# Nanobody mutations against a DnaA C-terminal domain-containing protein

The target was the chromosomal replication initiator DnaA C-terminal domain-containing protein from Sphingobacterium.

Target sequence: MTKQQIIAKVAEVLGFSVDELLTKGRKTDVVYARYITMSILRVEGFSDNDIADVFTQWTLNNIANHCREVFDSLISYNRKFKDMYLKAAKAVEDLDDEIQNEKKSA

Starting nanobody, numbered sequentially rather than by an antibody scheme: EVQLVESGGGLVQPGRSLTLSCAASGFALKYAETGWYRQAPGKQRELVAAIFGVGINYADSVKGRFTISRDNAKNSIYLQMNSLRPEDTALYYCAAKDHDRNIEYWGQGTQVTVSS

Co-folded model of the target and the binder:
């Protein structure tokens, strides 16, 4: 999966545009979706540099440190954040399965 | 069928190190809430270390001595146990939550014994 495929899927399933995720804003749900997107990219094997190449309004240091700390905090206690993460992670897993099944069908 | 298989347990002297491994089949670990639990005879099972996405959590009793990690390519988690103490003696279990099915999968356990 590419970074673009993952970002688009997470945006779709959480109800945002890709532009909303990649642009600084103050809406809590968009902020949550952004941290979730970064975490999923890391799980999929993309580096902090790879993430910074797409999230260009954030510094590498912010992505590597602050964004990780916020995710770690919210995932431990915030039920809405955890539910959003699980929904997004499931959608990304389903996308990966679709890609693998299409390869087998060819 | 989901299987979690632990390995790496054994008898070691205090102050030594062990690495536990847990290999999963039939269930992907990378987005799951997974971790290591332990149970000493006559005690309740307790969390040792957990990993969920990129988030990691440790029991206070093992912080600074134990390190959990995940290898997504091998669909495995690991527990590096350093500076082992007799009170770390327990049966260590690997576990994973399937949030979609609301099911917890457990391995059979691997025994760690820390004694002179």

All structures and binding outcomes described here were predicted by computer, and none was measured.

## Step 1: Y31I

The binder's Tyr31, in CDR1, lay against target Ile40, Val43 and Ala89 and hydrogen-bonded to Glu44. As a variant of the starting design, Y31I was predicted to be a weaker binder.

The variant could not be placed reliably on the target. Isoleucine lacks both the broad ring and the hydroxyl of tyrosine, which probably cost it packing as well as the hydrogen bond. Tyr31 stayed.

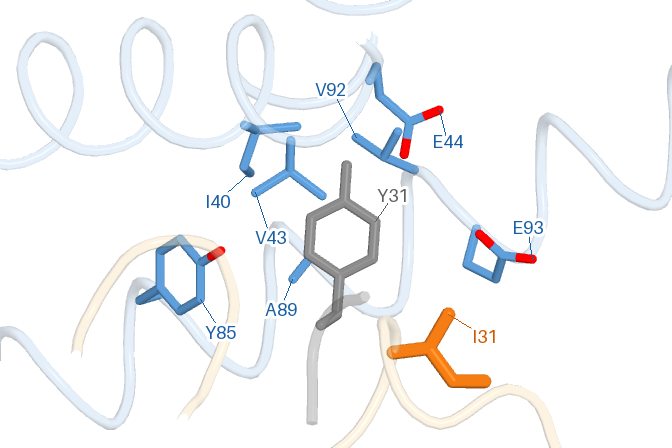
Y31I, with the old side chain in gray, the new one in orange and target residues, including Ile40, Val43, Glu44 and Ala89, in blue. The close-ups each come from a single predicted structure, whose polar contacts are dashed; only those that persist from model to model count as bonds in the text.

## Step 2: F52L

Phe52, in the binder's CDR2, sat among target Ile75, Lys82, Tyr85 and Leu86. According to the prediction, F52L made the binder far better at holding the target.

Leucine touched the same residues, so the contacts alone did not explain the gain. A smaller, more flexible side chain may have fitted this mostly hydrophobic patch with less strain. This became the best design so far.

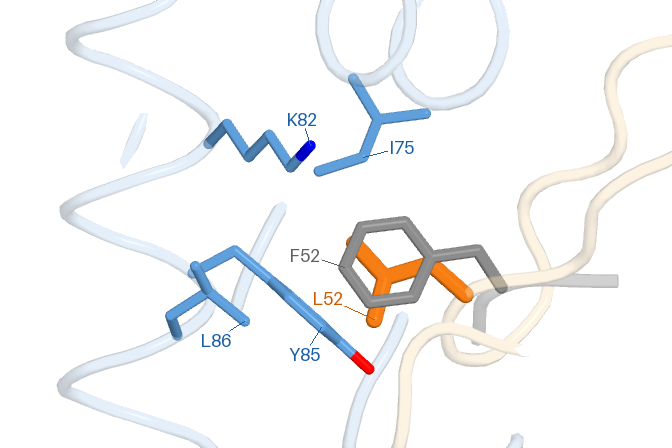
F52L beside target Ile75, Lys82, Tyr85 and Leu86.

## Step 3: E33D and G53M

The binder's Glu33, in CDR1, formed a salt bridge with target Lys82, while its Gly53, in CDR2, only grazed target Val43 and Tyr85. Predicted affinity for the variant with E33D and G53M fell steeply.

No dependable binding arrangement emerged. Aspartate might have been too short for the salt bridge, or methionine too large for the space, but this step could not separate the two. Neither was kept.

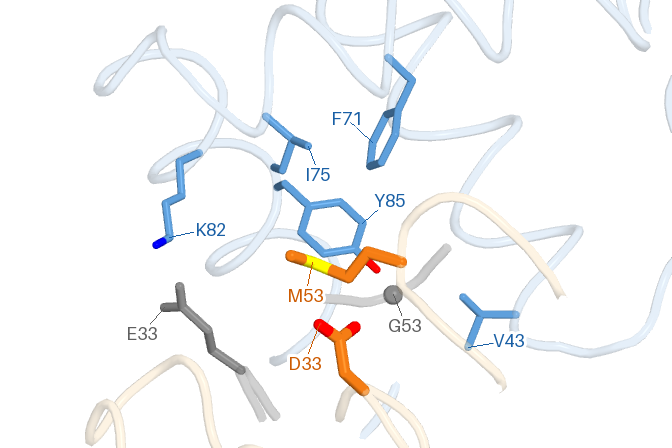
E33D and G53M with target Val43, Phe71, Ile75, Lys82 and Tyr85.

## Step 4: Y31L and L52M

The binder's Tyr31 contacted target Ile40, Val43, Glu44 and Ala89, and its Leu52 met target Ile75, Lys82, Tyr85 and Leu86. Compared with the best design so far, the variant with Y31L and L52M was modelled as a much weaker binder.

Its position was too uncertain to assign contacts. Losing the tyrosine was a plausible cause, given step 1, although methionine could have contributed. Both mutations were dropped.

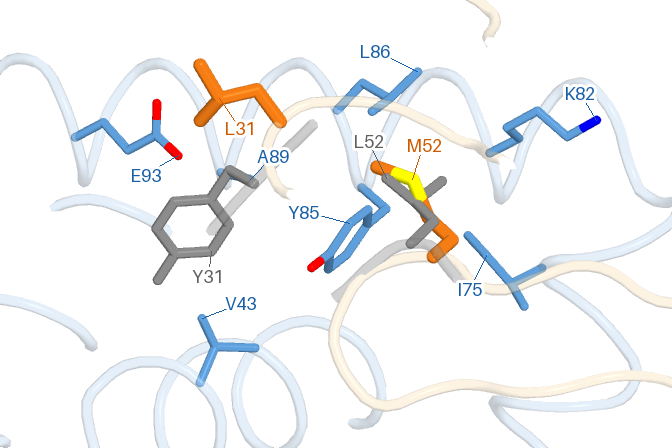
Y31L and L52M among target residues including Val43, Ile75, Tyr85 and Ala89.

## Step 5: G53M

The binder's Gly53, lying at the edge of contact with target Val43 and Tyr85, was now changed alone. In the prediction, G53M made the binder far worse at holding the target.

Again there was no trustworthy placement, and methionine was evidently enough to cause a large loss without E33D. Glycine has only a hydrogen for a side chain, so it may have allowed a close approach or a loop shape that larger residues resist. Gly53 stayed.

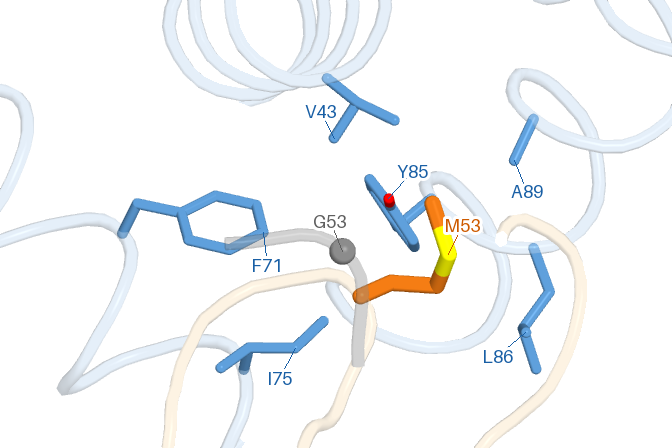
The G53M variant laid onto the earlier design's pose, near target residues including Val43, Phe71 and Tyr85.

## Step 6: A28R and V54I

Ala28, in the binder's CDR1, scarcely reached target Glu93, and Val54, in CDR2, rested against target Ser39, Arg42 and Phe71. With A28R and V54I together, predicted affinity went up.

Arg28 lay along target Glu93 and formed salt bridges with it and Asp97. Ile54 kept valine's partners, while the binder's Leu52 lost contact with target Leu86. Pairing a positive charge with an acidic patch was an appealing explanation, but isoleucine's extra bulk could also have helped. Both mutations were carried forward.

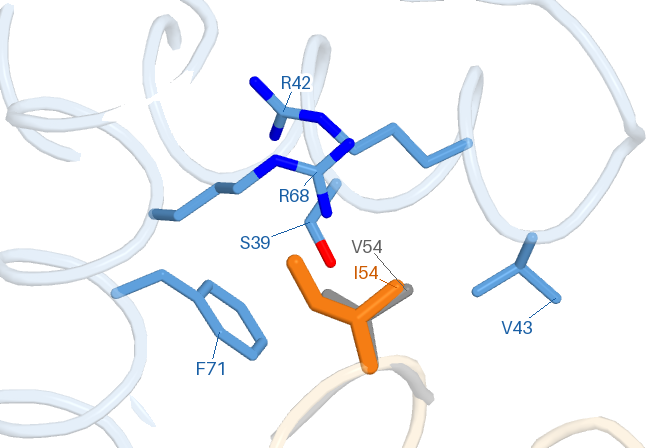
V54I with target Ser39, Arg42, Val43, Arg68 and Phe71.

## Step 7: I56R

Ile56, in the binder's CDR2, made only marginal contact with target Asp72. I56R was predicted to bind about as well as the best design so far.

Despite its complementary charge, arginine also merely brushed Asp72, while the binder's Leu52 regained target Leu86. An opposite charge nearby apparently offered little without a salt bridge. The mutation was not kept.

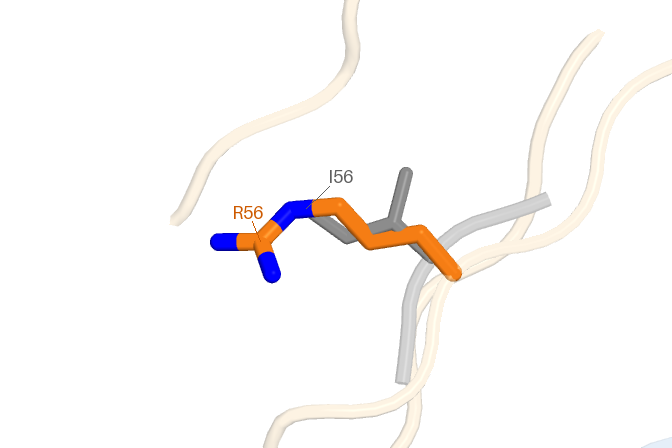
I56R, with no target residue close enough to be drawn.

## Step 8: I56L

The same Ile56, on the binder's fringe near target Asp72, was next replaced by its isomer. According to the prediction, I56L left the binder no better or worse at holding the target.

Leucine made no lasting contact. Together with the arginine result, this suggested that the position contributed little to the interface. Ile56 remained.

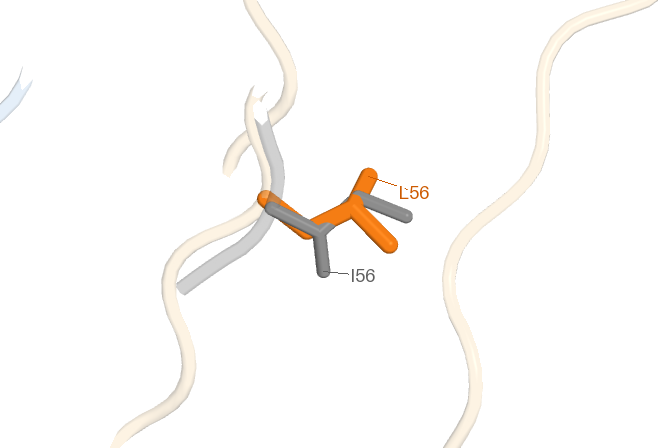
I56L, with no target residue near enough to appear.

## Step 9: Y31R

The binder's Tyr31 now lay against target Ile40, Val43, Ala89 and Glu93, still hydrogen-bonded to Glu44. Predicted affinity for the Y31R variant went down.

Arginine touched target Ala89, Lys90 and Glu93 and formed a salt bridge with Glu93, but gave up Ile40, Val43 and Glu44. Elsewhere, the binder's Leu52 regained target Leu86, and its Ile56 made a backbone hydrogen bond to target Asp72. The lost tyrosine contacts and repulsion from Lys90 probably outweighed these gains, and Tyr31 stayed.

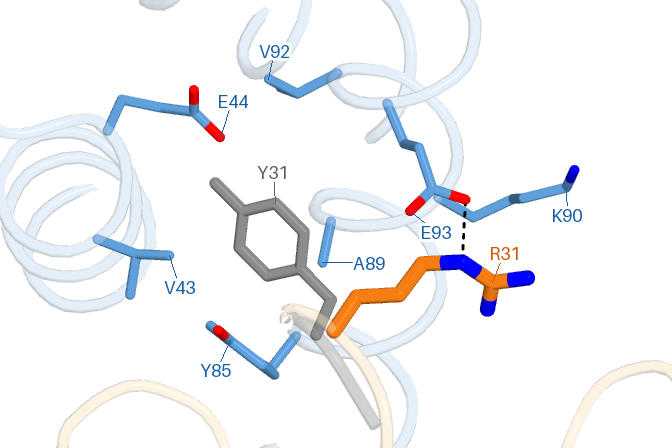
Y31R near target residues including Val43, Glu44, Ala89, Lys90 and Glu93.

## Step 10: R28S and K30R

In the binder's CDR1, Arg28 formed salt bridges with target Glu93 and Asp97, while Lys30 leaned on target Val43 and paired with Glu44. The variant with R28S and K30R was computed to be a weaker binder than the best design so far.

Ser28 hardly reached Glu93. Arg30 preserved lysine's contacts and added a salt bridge to target Asp96. Losing Arg28's charge pairs seemed the likelier cause, though neither mutation was tested alone. Both were discarded.

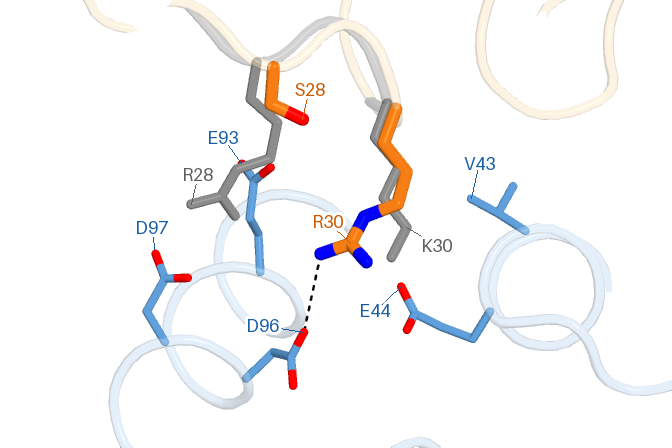
R28S and K30R with target Val43, Glu44, Glu93, Asp96 and Asp97.

## Step 11: I54H and G55I

In the binder's CDR2, Ile54 pressed against target Ser39, Arg42 and Phe71, and Gly55 lightly touched target Phe71 and Asp72. In the prediction, I54H and G55I together made the binder worse at holding the target.

His54 only skimmed target Ser39, Arg42, Val43 and Arg68, whereas Ile55 settled against Phe71, Asp72 and Ile75. The binder's Tyr31 gained target Tyr85, but its Leu52 lost Ile75 and Lys82. Looser packing at positions 52 and 54 may have outweighed the new contacts, although the loss could not be assigned to either mutation. Neither was kept.

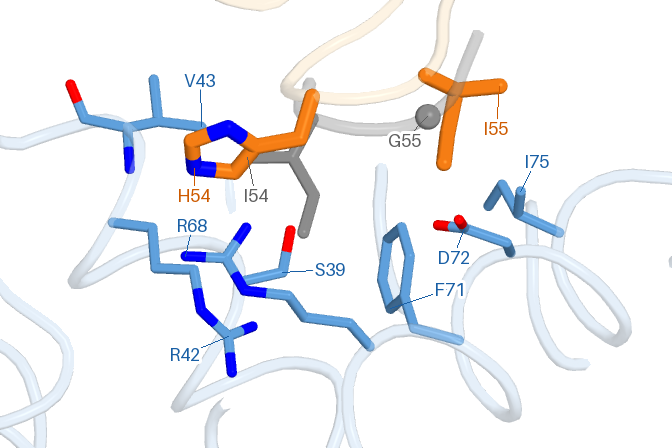
I54H and G55I beside target residues including Ser39, Arg42, Phe71, Asp72 and Ile75.

## Step 12: E33S

The binder's Glu33 was paired with target Lys82 in a salt bridge. Predicted affinity for the E33S variant stayed about the same.

Serine had no stable partner. The binder's Arg28 gained a salt bridge to target Asp96 and its Leu52 regained Leu86, while its Tyr31 lost Ile40 and Val43. These shifts may have balanced out, or the original bridge may have been worth little, as is common for charge pairs exposed to water. Glu33 was retained.

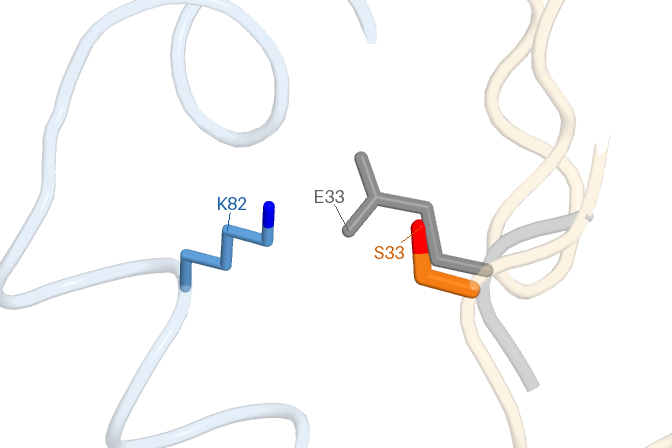
E33S beside target Lys82.

## Step 13: D100E

Asp100, in the binder's CDR3, lay against target Lys90 and formed a salt bridge with it. As a variant of the best design so far, D100E was predicted to be about equally effective.

The longer glutamate still touched Lys90 but lost the salt bridge, and the binder's Tyr31 gained target Tyr85. This charge pair also appeared dispensable. With no gain, Asp100 stayed.

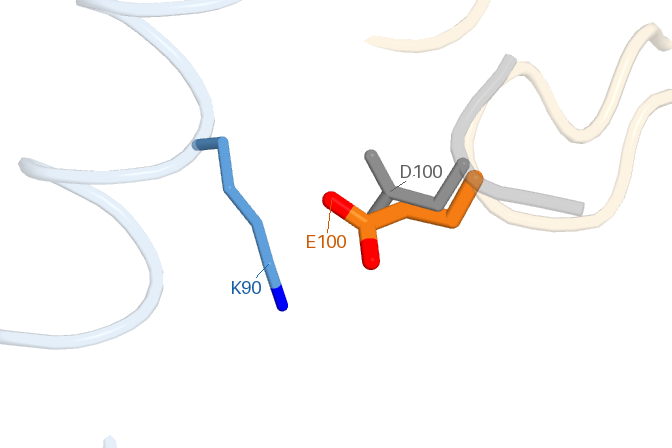
D100E beside target Lys90.

## Step 14: L52F

The binder's Leu52, now touching target Ile75, Lys82 and Tyr85, was returned to phenylalanine. According to the prediction, L52F made the binder worse at holding the target.

Phenylalanine kept those partners and added target Leu86, while the binder's Tyr31 gained target Tyr85. More contacts therefore did not mean stronger predicted binding. As in step 2, leucine's shape seemed to suit the patch better, and it was retained.

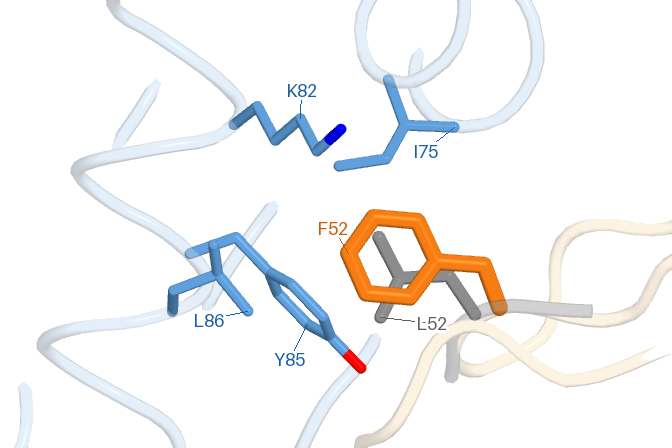
L52F among target Ile75, Lys82, Tyr85 and Leu86.

## Step 15: G53L

The binder's Gly53 still made only faint contact with target Val43 and Tyr85. Predicted affinity for the G53L variant dropped sharply.

Leucine lodged against target Ile75 and Lys82, and the binder shifted position. Its Arg28 traded a salt bridge with target Glu93 for one with Asp96, its Glu33 lost the bridge to Lys82, and its Leu52 left Ile75. New contacts from Tyr31 to target Tyr85 and from Ile54 to target Ile75 did not compensate. As with methionine, there was probably no room for a large side chain, and Gly53 stayed.

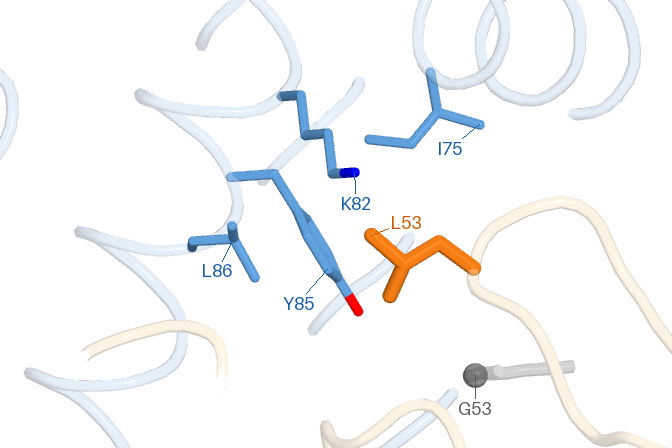
G53L, with the old binder laid onto the new pose, near target Ile75, Lys82, Tyr85 and Leu86.

## Step 16: Y31L

The binder's Tyr31 spanned target Ile40, Val43, Ala89 and Glu93 and hydrogen-bonded to Glu44. Carrying Y31L alone, the variant was modelled as a far weaker binder than the best design so far.

Leucine kept only Ala89 and Glu93, although the binder's Lys30 gained a salt bridge to Glu93. Like arginine, leucine failed to engage Ile40, Val43 and Glu44, suggesting that tyrosine's ring and hydroxyl were needed to cover this surface. The mutation was dropped.

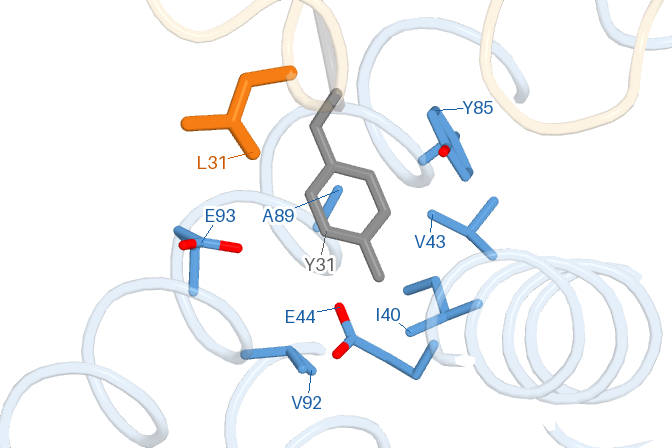
Y31L with target residues including Ile40, Val43, Glu44, Ala89 and Glu93.

## Step 17: G55S

The binder's Gly55 lay just within reach of target Phe71 and Asp72. In the prediction, G55S made the binder better at holding the target.

Serine rested on Phe71 and hydrogen-bonded to Asp72. The binder's Tyr31 gained target Tyr85, while its Leu52 lost Lys82 and its Ile54 lost Ser39. A small hydroxyl-bearing side chain probably supplied a partner for the aspartate without crowding the loop. This became the best design so far.

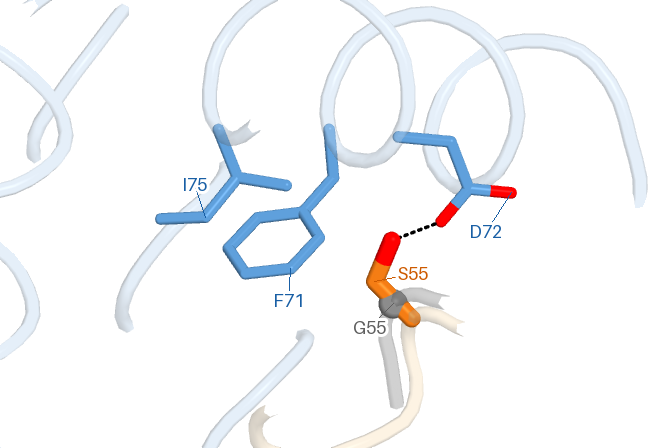
G55S beside target Phe71, Asp72 and Ile75.

## Step 18: R28Y

The binder's Arg28 lay along target Glu93 and formed salt bridges with it and Asp97. Predicted affinity for the R28Y variant went down.

Tyrosine still touched Glu93 and hydrogen-bonded to Asp97, but offered no charge. The binder's Tyr31 also lost target Ile40 and Tyr85, and its Asp100 lost the salt bridge to Lys90. The acidic patch seemed to prefer a positive partner, though these other losses may have contributed. Arg28 stayed.

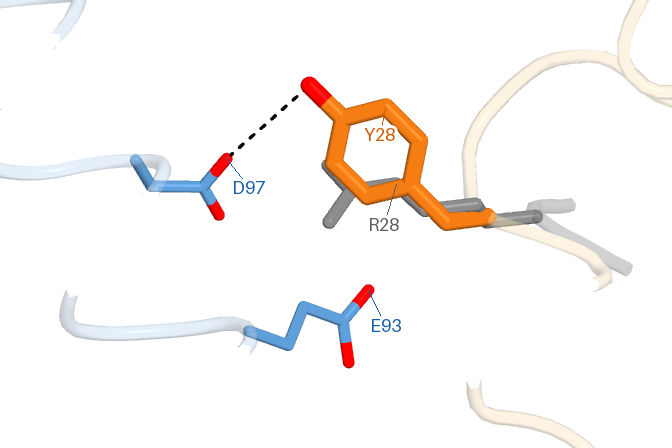
R28Y beside target Glu93 and Asp97.

## The design with A28R, F52L, V54I and G55S

The best design overall came from step 17 and carried A28R, F52L, V54I and G55S. It was predicted to bind far better than the starting nanobody, with a confidently modelled interface.

Final sequence: EVQLVESGGGLVQPGRSLTLSCAASGFRLKYAETGWYRQAPGKQRELVAAILGISINYADSVKGRFTISRDNAKNSIYLQMNSLRPEDTALYYCAAKDHDRNIEYWGQGTQVTVSS

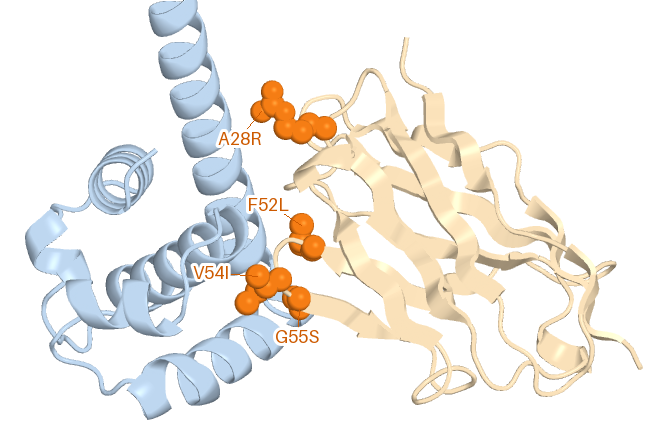
The whole final complex, with the target in pale blue, the binder in pale orange and the side chains that differ from the start as orange spheres.

## What the predictions favored

CDR1 and CDR2 carried most of the interface with the target's helices. In CDR1, the predictions favored tyrosine at position 31, covering target Ile40, Val43, Tyr85, Ala89 and Glu93 and hydrogen-bonding to Glu44. They also favored arginine at 28, facing target Glu93 and Asp97. The binder's Lys30 paired with target Glu44 but was never changed alone.

In CDR2, fit seemed to matter more than bulk. The favored set was leucine at 52 against target Ile75 and Tyr85, glycine at 53, and a small hydrogen-bonding serine at 55 for target Asp72. Isoleucine at 54 provided packing against target Arg42 and Phe71, though its own benefit was not isolated.

Binder positions 33, 56 and 100 tolerated the single mutations tried, and His99, against target Leu86, went untested. The predictions argued against replacing the binder's Tyr31, putting a large side chain at 53, restoring phenylalanine at 52 or removing the positive charge at 28.